Substitutions in a minibinder against ribonuclease P protein

The target was the ribonuclease P protein component from Planctomycetota.

Target sequence: MYNVGRMSYPAGKNLRLRLSNEISRVFDAGRRASDGRMTLWGAPSPAPTPARLGVAVSKKHGNAVRRNRVKRLCREAFRLLRPKLPPDMDFMIVPRVDNNMSLDGLRESILRLTWKIANEASARREQEQ

Starting binder sequence: MEIKRIYVGKAEREGYEPKPVFLIVYGDELHLYAVDDDFPEEFLDNLLNVAKEISKEDIERLENGETVKLTKDGTSITLRKAKQ

Here is the predicted structure of the unmutated complex.
Amino acid sequence: MYNVGRMSYPAGKNLRLRLSNEISRVFDAGRRASDGRMTLWGAPSPAPTPARLGVAVSKKHGNAVRRNRVKRLCREAFRLLRPKLPPDMDFMIVPRVDNNMSLDGLRESILRLTWKIANEASARREQEQ
Amino acid sequence: MEIKRIYVGKAEREGYEPKPVFLIVYGDELHLYAVDDDFPEEFLDNLLNVAKEISKEDIERLENGETVKLTKDGTSITLRKAKQ
């Protein structure tokens, strides 16, 4: 972790999921939620942190320009929302490439789906008590 | 669109850092995903060609919990079934 001893993270690359083991863990341990714009996986982060994000777009469903625009919009939506998102969570976003994408639509989906995942995890732990 | 299977792993090619990848099976279709913002297009094109070589036997091995590595033209992908 490059921000020594701090729980506060600036927006940017330090809060991106980039390593294979980080991404694999989200798919291994995470919960899934989807809507008409995207599918999200989310799992608890290994250490206290603001929400972290990985974005993936299939090459099969778009050219480089379209894929890069979708990735950029998702990251911008996440950056703007991060103070409102569940902390201590790692998320992987797989947006639907065949939809017209807007920043507002992505923000709506990210906010709703991240909290759906986080709330389901909390409810399950309480039931298991 | 229903997600059936998820395979996770990494891609490797000389001259590049290893990159995270995963495959999602939607019905009968395998979709390759690259996560890194800076995934070079030349690497990604070669990776797609490797992914096209995934056979039914490879899928059976993956579903049995094995790690599967495929290599074509200097690009390799190593995959396993996502744990659940």

All structures and effects described here were predicted computationally and assessed at the interface, not measured.

1. The first candidate had threonine in place of Ala34 and glutamate in place of Leu48. Ala34 had grazed the target around Val57, and Leu48 had rested against target Lys59. The modelled interface improved, and this became the running best. Thr34 formed a backbone hydrogen bond with Val57, while Glu48 kept the Lys59 contact. Threonine suits a strand and glutamate suits a basic neighbour, so either may have helped.

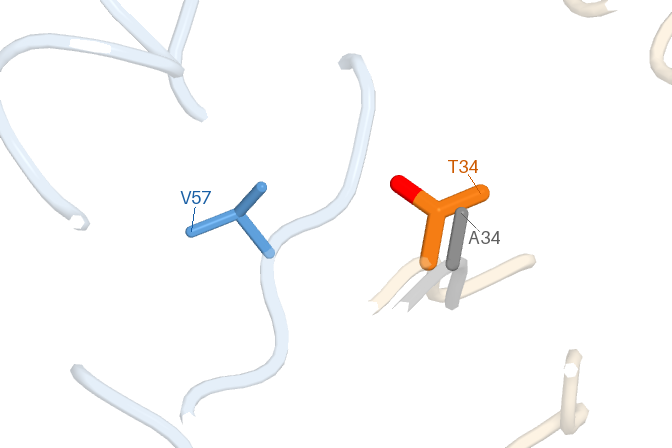
Threonine in place of Ala34 near target Val57, with the old side chain gray, the new one orange and target residues blue. Throughout, dashed lines are the polar contacts of just the one model drawn; the text goes by what most predictions agree on, which may be fewer bonds.

2. Arginine went in place of His31, which lay against target Lys60. The predicted gain was large, making this the running best. Arg31 also lay against Lys60, and binder Glu29 gained a salt bridge to that lysine. Since arginine and lysine carry like charges, the benefit may have been indirect.

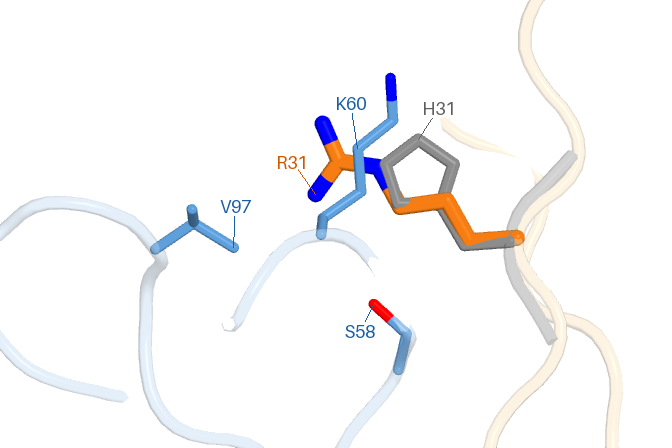
Arginine in place of His31, with target Ser58, Lys60 and Val97.

3. Phenylalanine was tried in place of Tyr33, whose ring covered target Ala56, Val57, Ser58 and Val94. The substitution was predicted to be neutral and was not kept. Phe33 covered the same residues, suggesting that the hydroxyl added little in this setting.

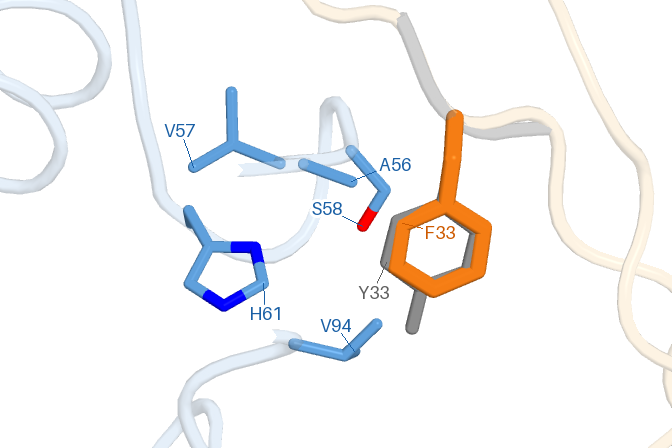
Phenylalanine in place of Tyr33, with target Ala56, Val57, Ser58, His61 and Val94.

4. This candidate carried glutamate in place of Arg80, the salt-bridge partner of target Asp28. It underperformed the running best in silico. Glu80 found no stable partner, and nonpolar contacts with target Ile23, Phe27 and Ala56 thinned. Replacing an attraction to Asp28 with a like charge was the likely cost.

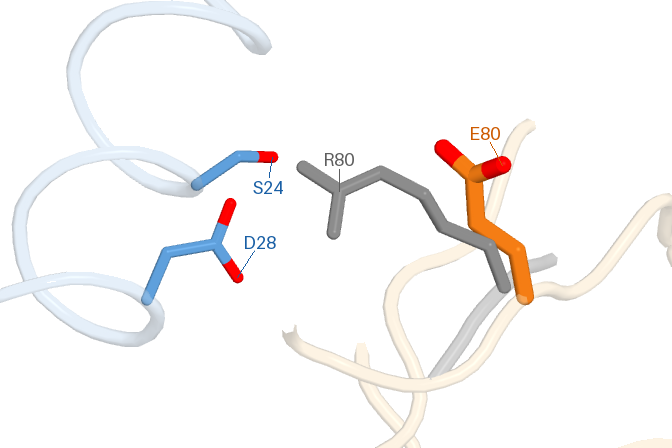
Glutamate in place of Arg80, with target Ser24 and Asp28.

5. Leucine was put in place of Ala82, a loop residue against target Phe27. The modelled interface was essentially unchanged, so alanine stayed. Leu82 reached target Trp41 as well, but binder Phe22 lost target Met92 and Val94, perhaps cancelling any benefit.

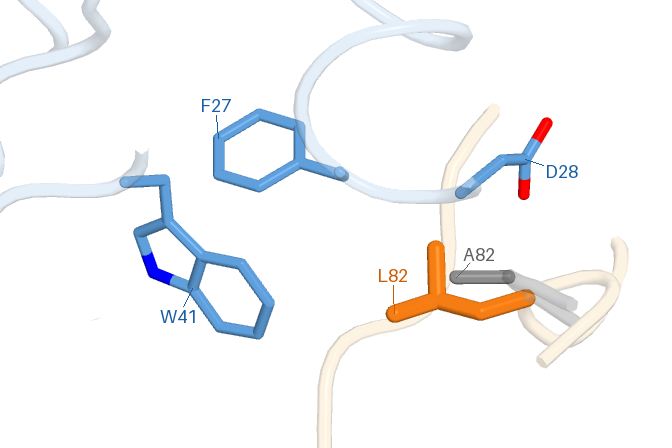
Leucine in place of Ala82, with target Phe27, Asp28 and Trp41.

6. Alanine in place of Leu32 came with lysine in place of Arg80. Leu32 had only brushed target Val57, Ser58 and Lys59, whereas Arg80 had paired with Asp28. A large predicted loss followed. Ala32 remained marginal, and Lys80, although positive, did not hold the salt bridge. Arginine's reach may have mattered, as might leucine's support of the binder's own fold.

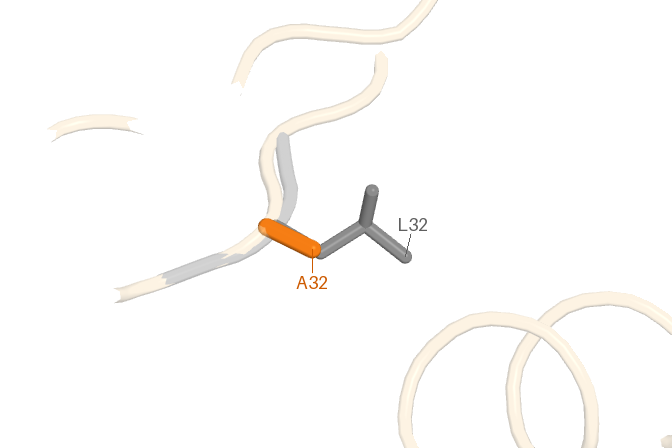
Alanine in place of Leu32, with no target residue near enough to draw.

7. Phenylalanine in place of Tyr33 was combined with aspartate in place of Leu44. The tyrosine had covered the target's Ala56 to Ser58 and Val94, and the leucine had leaned on Lys59. The modelled interface deteriorated sharply. Phe33 kept its contacts, and Asp44 gained salt bridges to target Lys59 and Arg67, but binder Phe22 lost target Ala56, Met92 and Val94. Because Phe33 alone had been neutral, aspartate or the combination was probably responsible; desolvating a charge can cost more than salt bridges repay.

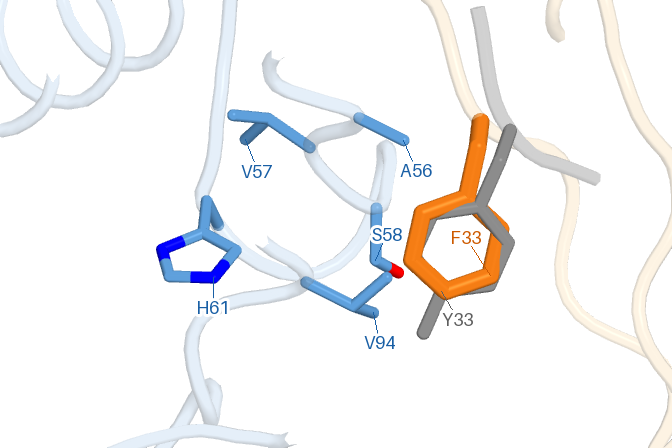
Phenylalanine in place of Tyr33, shown beside target Ala56, Val57, Ser58, His61 and Val94.

8. Next came tryptophan in place of Tyr33, on the target patch of Ala56, Val57, Ser58 and Val94. The predicted effect was negative. Trp33 added target His61, while binder Phe22 lost target Val94, so the larger ring may have crowded the site.

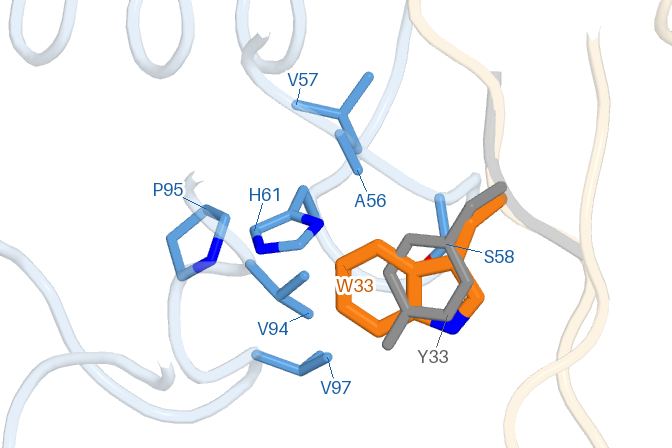
Tryptophan in place of Tyr33, with target Ala56, Val57, Ser58, His61, Val94, Pro95 and Val97.

9. Alanine stood in place of Leu44, the helix residue against target Lys59. This was predicted to be deleterious. Ala44 scarcely reached Lys59 or Arg67, and although binder Glu41 gained a salt bridge to Lys59, it left target Ala64. A methyl group was probably too short to cover the lysine's hydrocarbon stem.

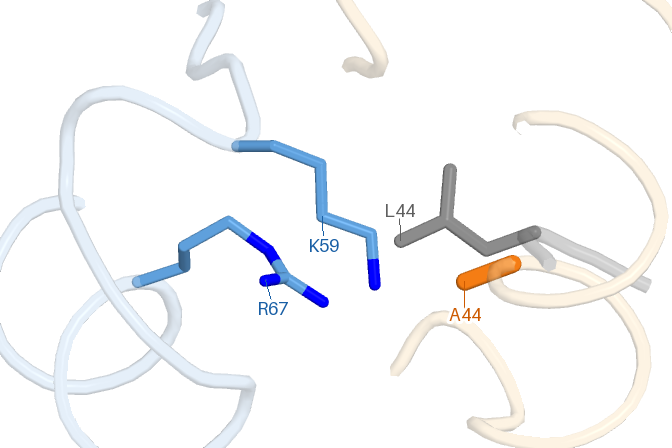
Alanine in place of Leu44, with target Lys59 and Arg67.

10. This candidate had valine in place of Thr34, whose backbone bonded to target Val57, and isoleucine in place of Leu44, which met target Lys59. It performed on a par with the running best in silico, and neither substitution was kept. Both contacts survived, as might be expected from side chains of similar size.

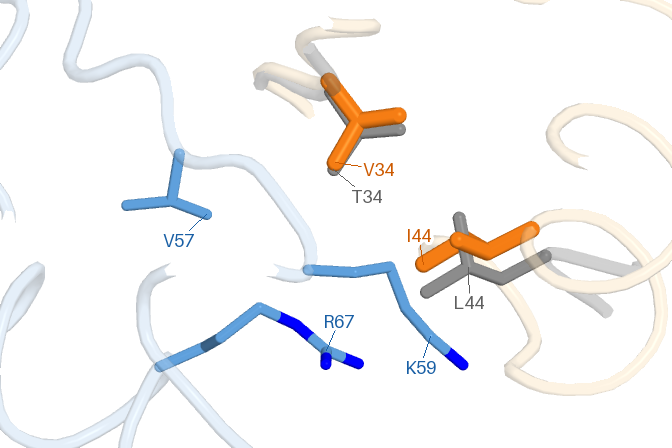
Valine in place of Thr34 and isoleucine in place of Leu44, with target Val57, Lys59 and Arg67.

11. Leucine in place of Arg31 accompanied methionine in place of Val35. The old residues had touched target Lys60 and Ile23, respectively. The predicted effect was strongly negative. Leu31 still met Lys60, and Met35 spread to target Gly54, Val55, Ala56 and Met92, while binder Phe22 lost Ala56, Met92 and Val94. Methionine may have displaced its neighbour, though removing the arginine could also explain the loss.

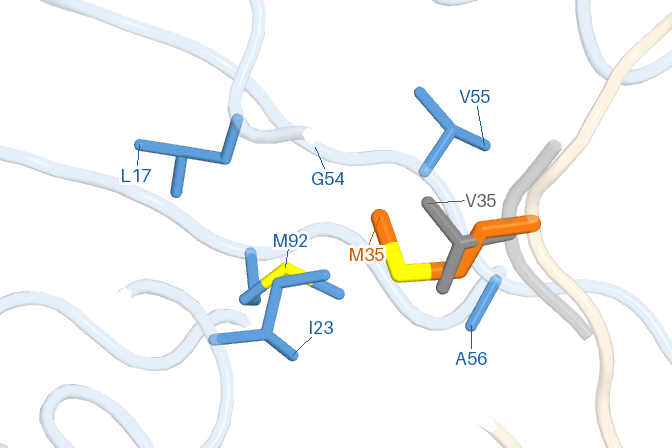
Methionine in place of Val35, with target Leu17, Ile23, Gly54, Val55, Ala56 and Met92.

12. Arginine was placed in place of Lys83, which rested on target Asp28 and hydrogen-bonded to it through the backbone. No real change was predicted, and lysine stayed. Arg83 made the same contacts, consistent with a bond that did not depend on the side chain.

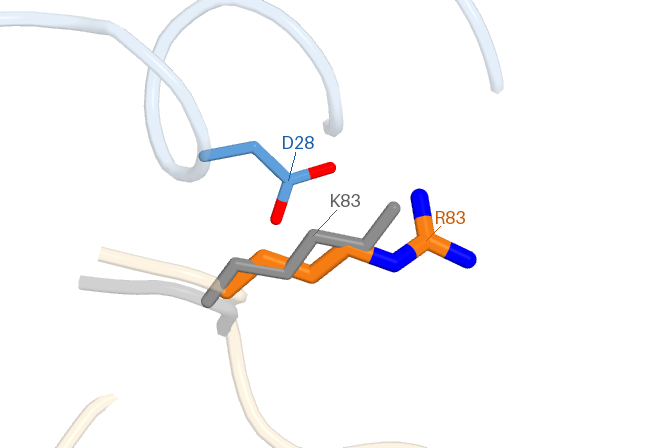
Arginine in place of Lys83, with target Asp28.

13. Tryptophan in place of Arg31 was paired with histidine in place of Tyr33. Arg31 had adjoined target Lys60, and Tyr33 the patch around Val57. The candidate underperformed badly in silico. It could not be positioned reliably on the target, so its contacts offered no explanation and neither substitution could be singled out.

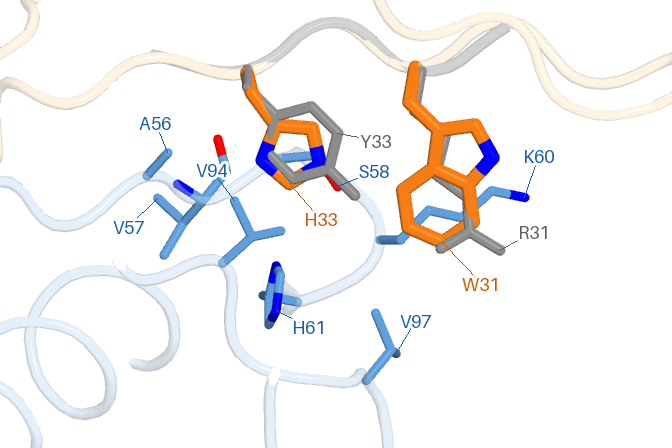
Tryptophan in place of Arg31 and histidine in place of Tyr33, overlaid on the earlier design's pose, with target Ala56, Val57, Ser58, Lys60, His61, Val94 and Val97.

14. Isoleucine was tried in place of Thr34, the backbone partner of target Val57. The predicted effect was negligible, so threonine remained. Ile34 kept the hydrogen bond and added side-chain contact with Val57, while binder Glu41 lost target Ala64. Threonine, valine and isoleucine all branch at the beta carbon and favor strands, which may explain their similar showing.

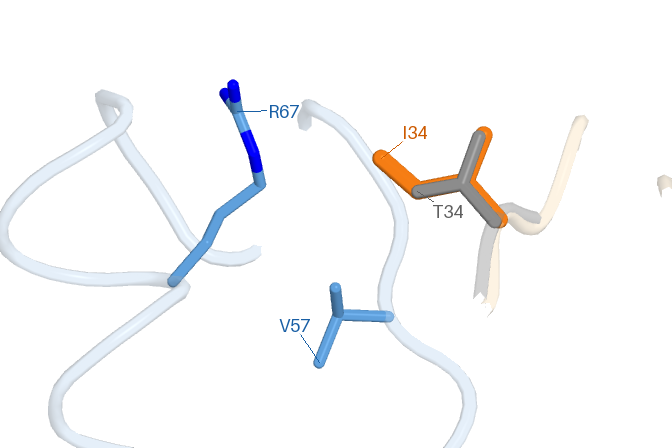
Isoleucine in place of Thr34, with target Val57 and Arg67.

15. Proline went in place of Glu48, a helix residue lying against target Lys59. The modelled interface deteriorated. Pro48 hardly met the lysine, binder Leu44 lost it, and binder Glu41 lost target Ala64. Proline lacks a backbone amide hydrogen and probably distorted the helix carrying these residues.

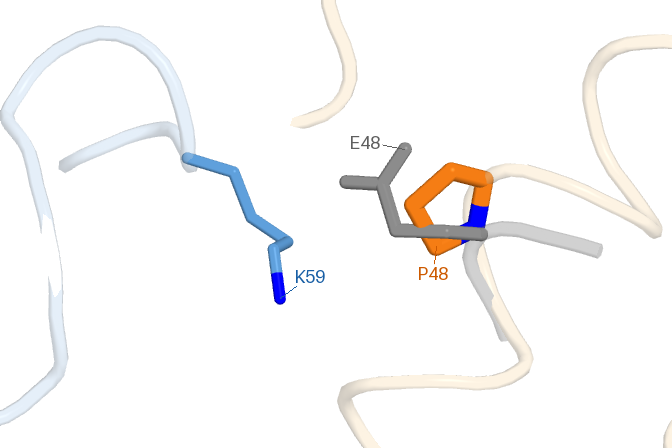
Proline in place of Glu48, with target Lys59.

16. This candidate combined phenylalanine in place of Tyr33, on the target's Val57 and Val94 patch, with leucine in place of Thr34, backbone-bonded to Val57. The predicted loss was large. Both positions kept their contacts, and only binder Glu41's contact with target Ala64 vanished, which left the result largely unexplained. Leucine's lack of beta branching, alone or together with Phe33, was one possibility.

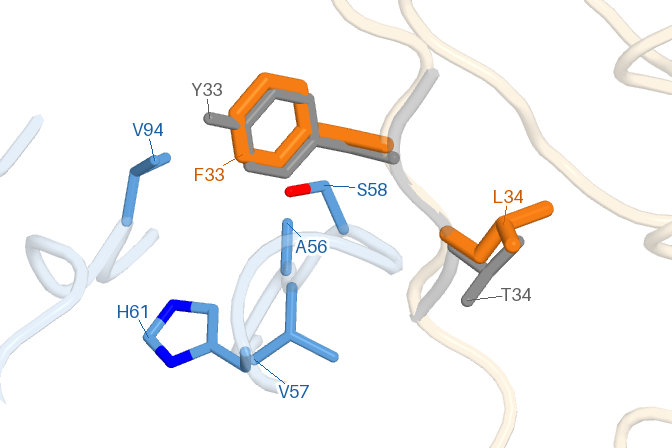
Phenylalanine in place of Tyr33 and leucine in place of Thr34, with target Ala56, Val57, Ser58, His61 and Val94.

17. Valine was put in place of Phe22, whose ring touched target Ile23, Phe27, Ala56, Met92 and Val94. The candidate outperformed the running best in silico and replaced it. Val22 retained only Phe27, so the contacts did not account for the gain. The ring's contacts had come and gone in earlier candidates, and a smaller, strand-favoring residue may have relieved crowding.

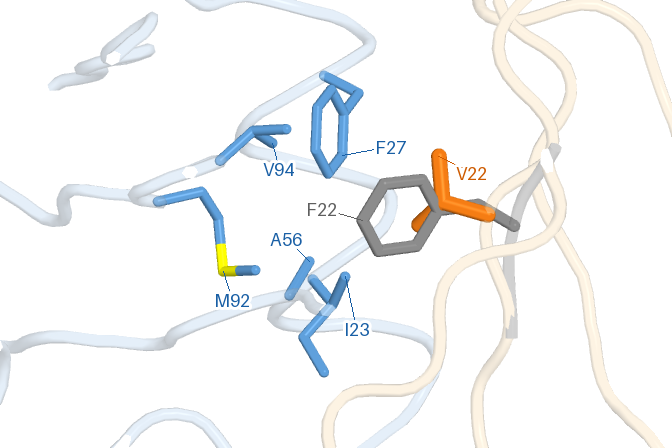
Valine in place of Phe22, with target Ile23, Phe27, Ala56, Met92 and Val94.

18. Methionine in place of Tyr33 came with threonine in place of Ala82. Tyr33 had covered the target's Ala56 to Ser58 and Val94, and Ala82 had met Phe27. The pair was predicted to be strongly deleterious. Met33 reached the same patch, but Thr82 only skimmed Phe27, and binder Glu41 lost its salt bridge to target Arg67. Either the missing ring or a polar group beside Phe27 could have been responsible.

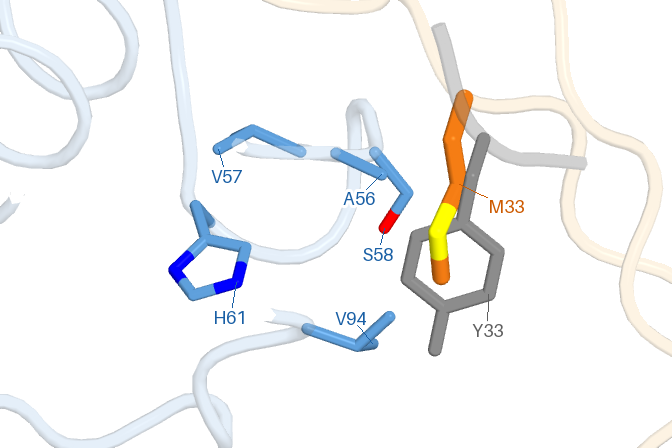
Methionine in place of Tyr33, with target Ala56, Val57, Ser58, His61 and Val94.

19. Phenylalanine in place of Gly9 was joined by tyrosine in place of Leu44. Gly9 had lightly touched target Ser20 and Ser24, and Leu44 had leaned on Lys59. The result was a predicted loss. Phe9 stayed peripheral, while Tyr44 hydrogen-bonded to the Lys59 backbone and reached target Arg67. Elsewhere, binder Arg80 lost its salt bridge to target Asp28, and binder Arg31 came close to the like charge of target Lys60. Either bulky ring may have shifted the binder.

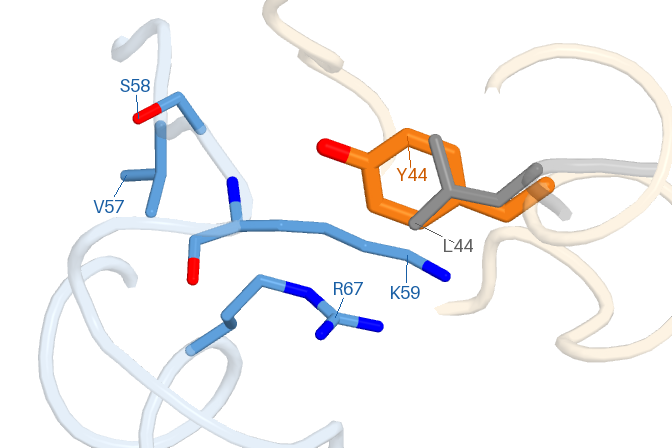
Tyrosine in place of Leu44, with target Val57, Ser58, Lys59 and Arg67.

The best design overall was candidate 17, carrying Val22, Arg31, Thr34 and Glu48. It far outperformed the starting binder in silico, and its interface was predicted with confidence.

Final binder sequence: MEIKRIYVGKAEREGYEPKPVVLIVYGDELRLYTVDDDFPEEFLDNLENVAKEISKEDIERLENGETVKLTKDGTSITLRKAKQ

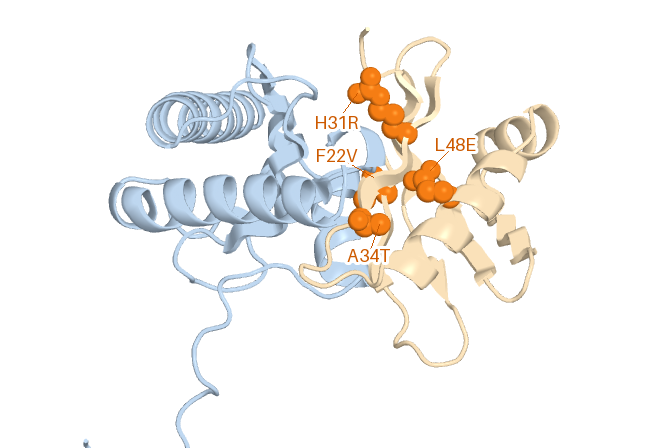
The final complex, with the target pale blue, the binder pale orange and side chains differing from the start as orange spheres.

Against this target, the predictions favored nonpolar cover for Ile23, Phe27, Trp41, Ala56, Met92 and Val94, supplied by binder Ile3, Ile6, Val8, Pro20, Val22, Tyr33, Val35 and Ala82. On the binder, they preferred valine to phenylalanine at 22, tyrosine or phenylalanine at 33, and a beta-branched residue at 34, whose backbone bonded to target Val57. Position 44 suited leucine or isoleucine against target Lys59. Arginine was favored at 31, although it made no firm target contact in the final model.

Around this core, the final model matched charges: binder Glu29 with target Lys60, Asp37 with Arg16 and Arg75, Glu41 with Arg67, Asp45 with Lys59, and Arg80 with Asp28. The predictions disfavored tryptophan at binder position 33, alanine at 44, proline at 48 and glutamate at 80. Aspartate or tyrosine at 44, leucine at 34 and methionine at 35 also warranted caution, though each was tried only alongside another substitution. Extra contacts alone were a poor guide to predicted improvement.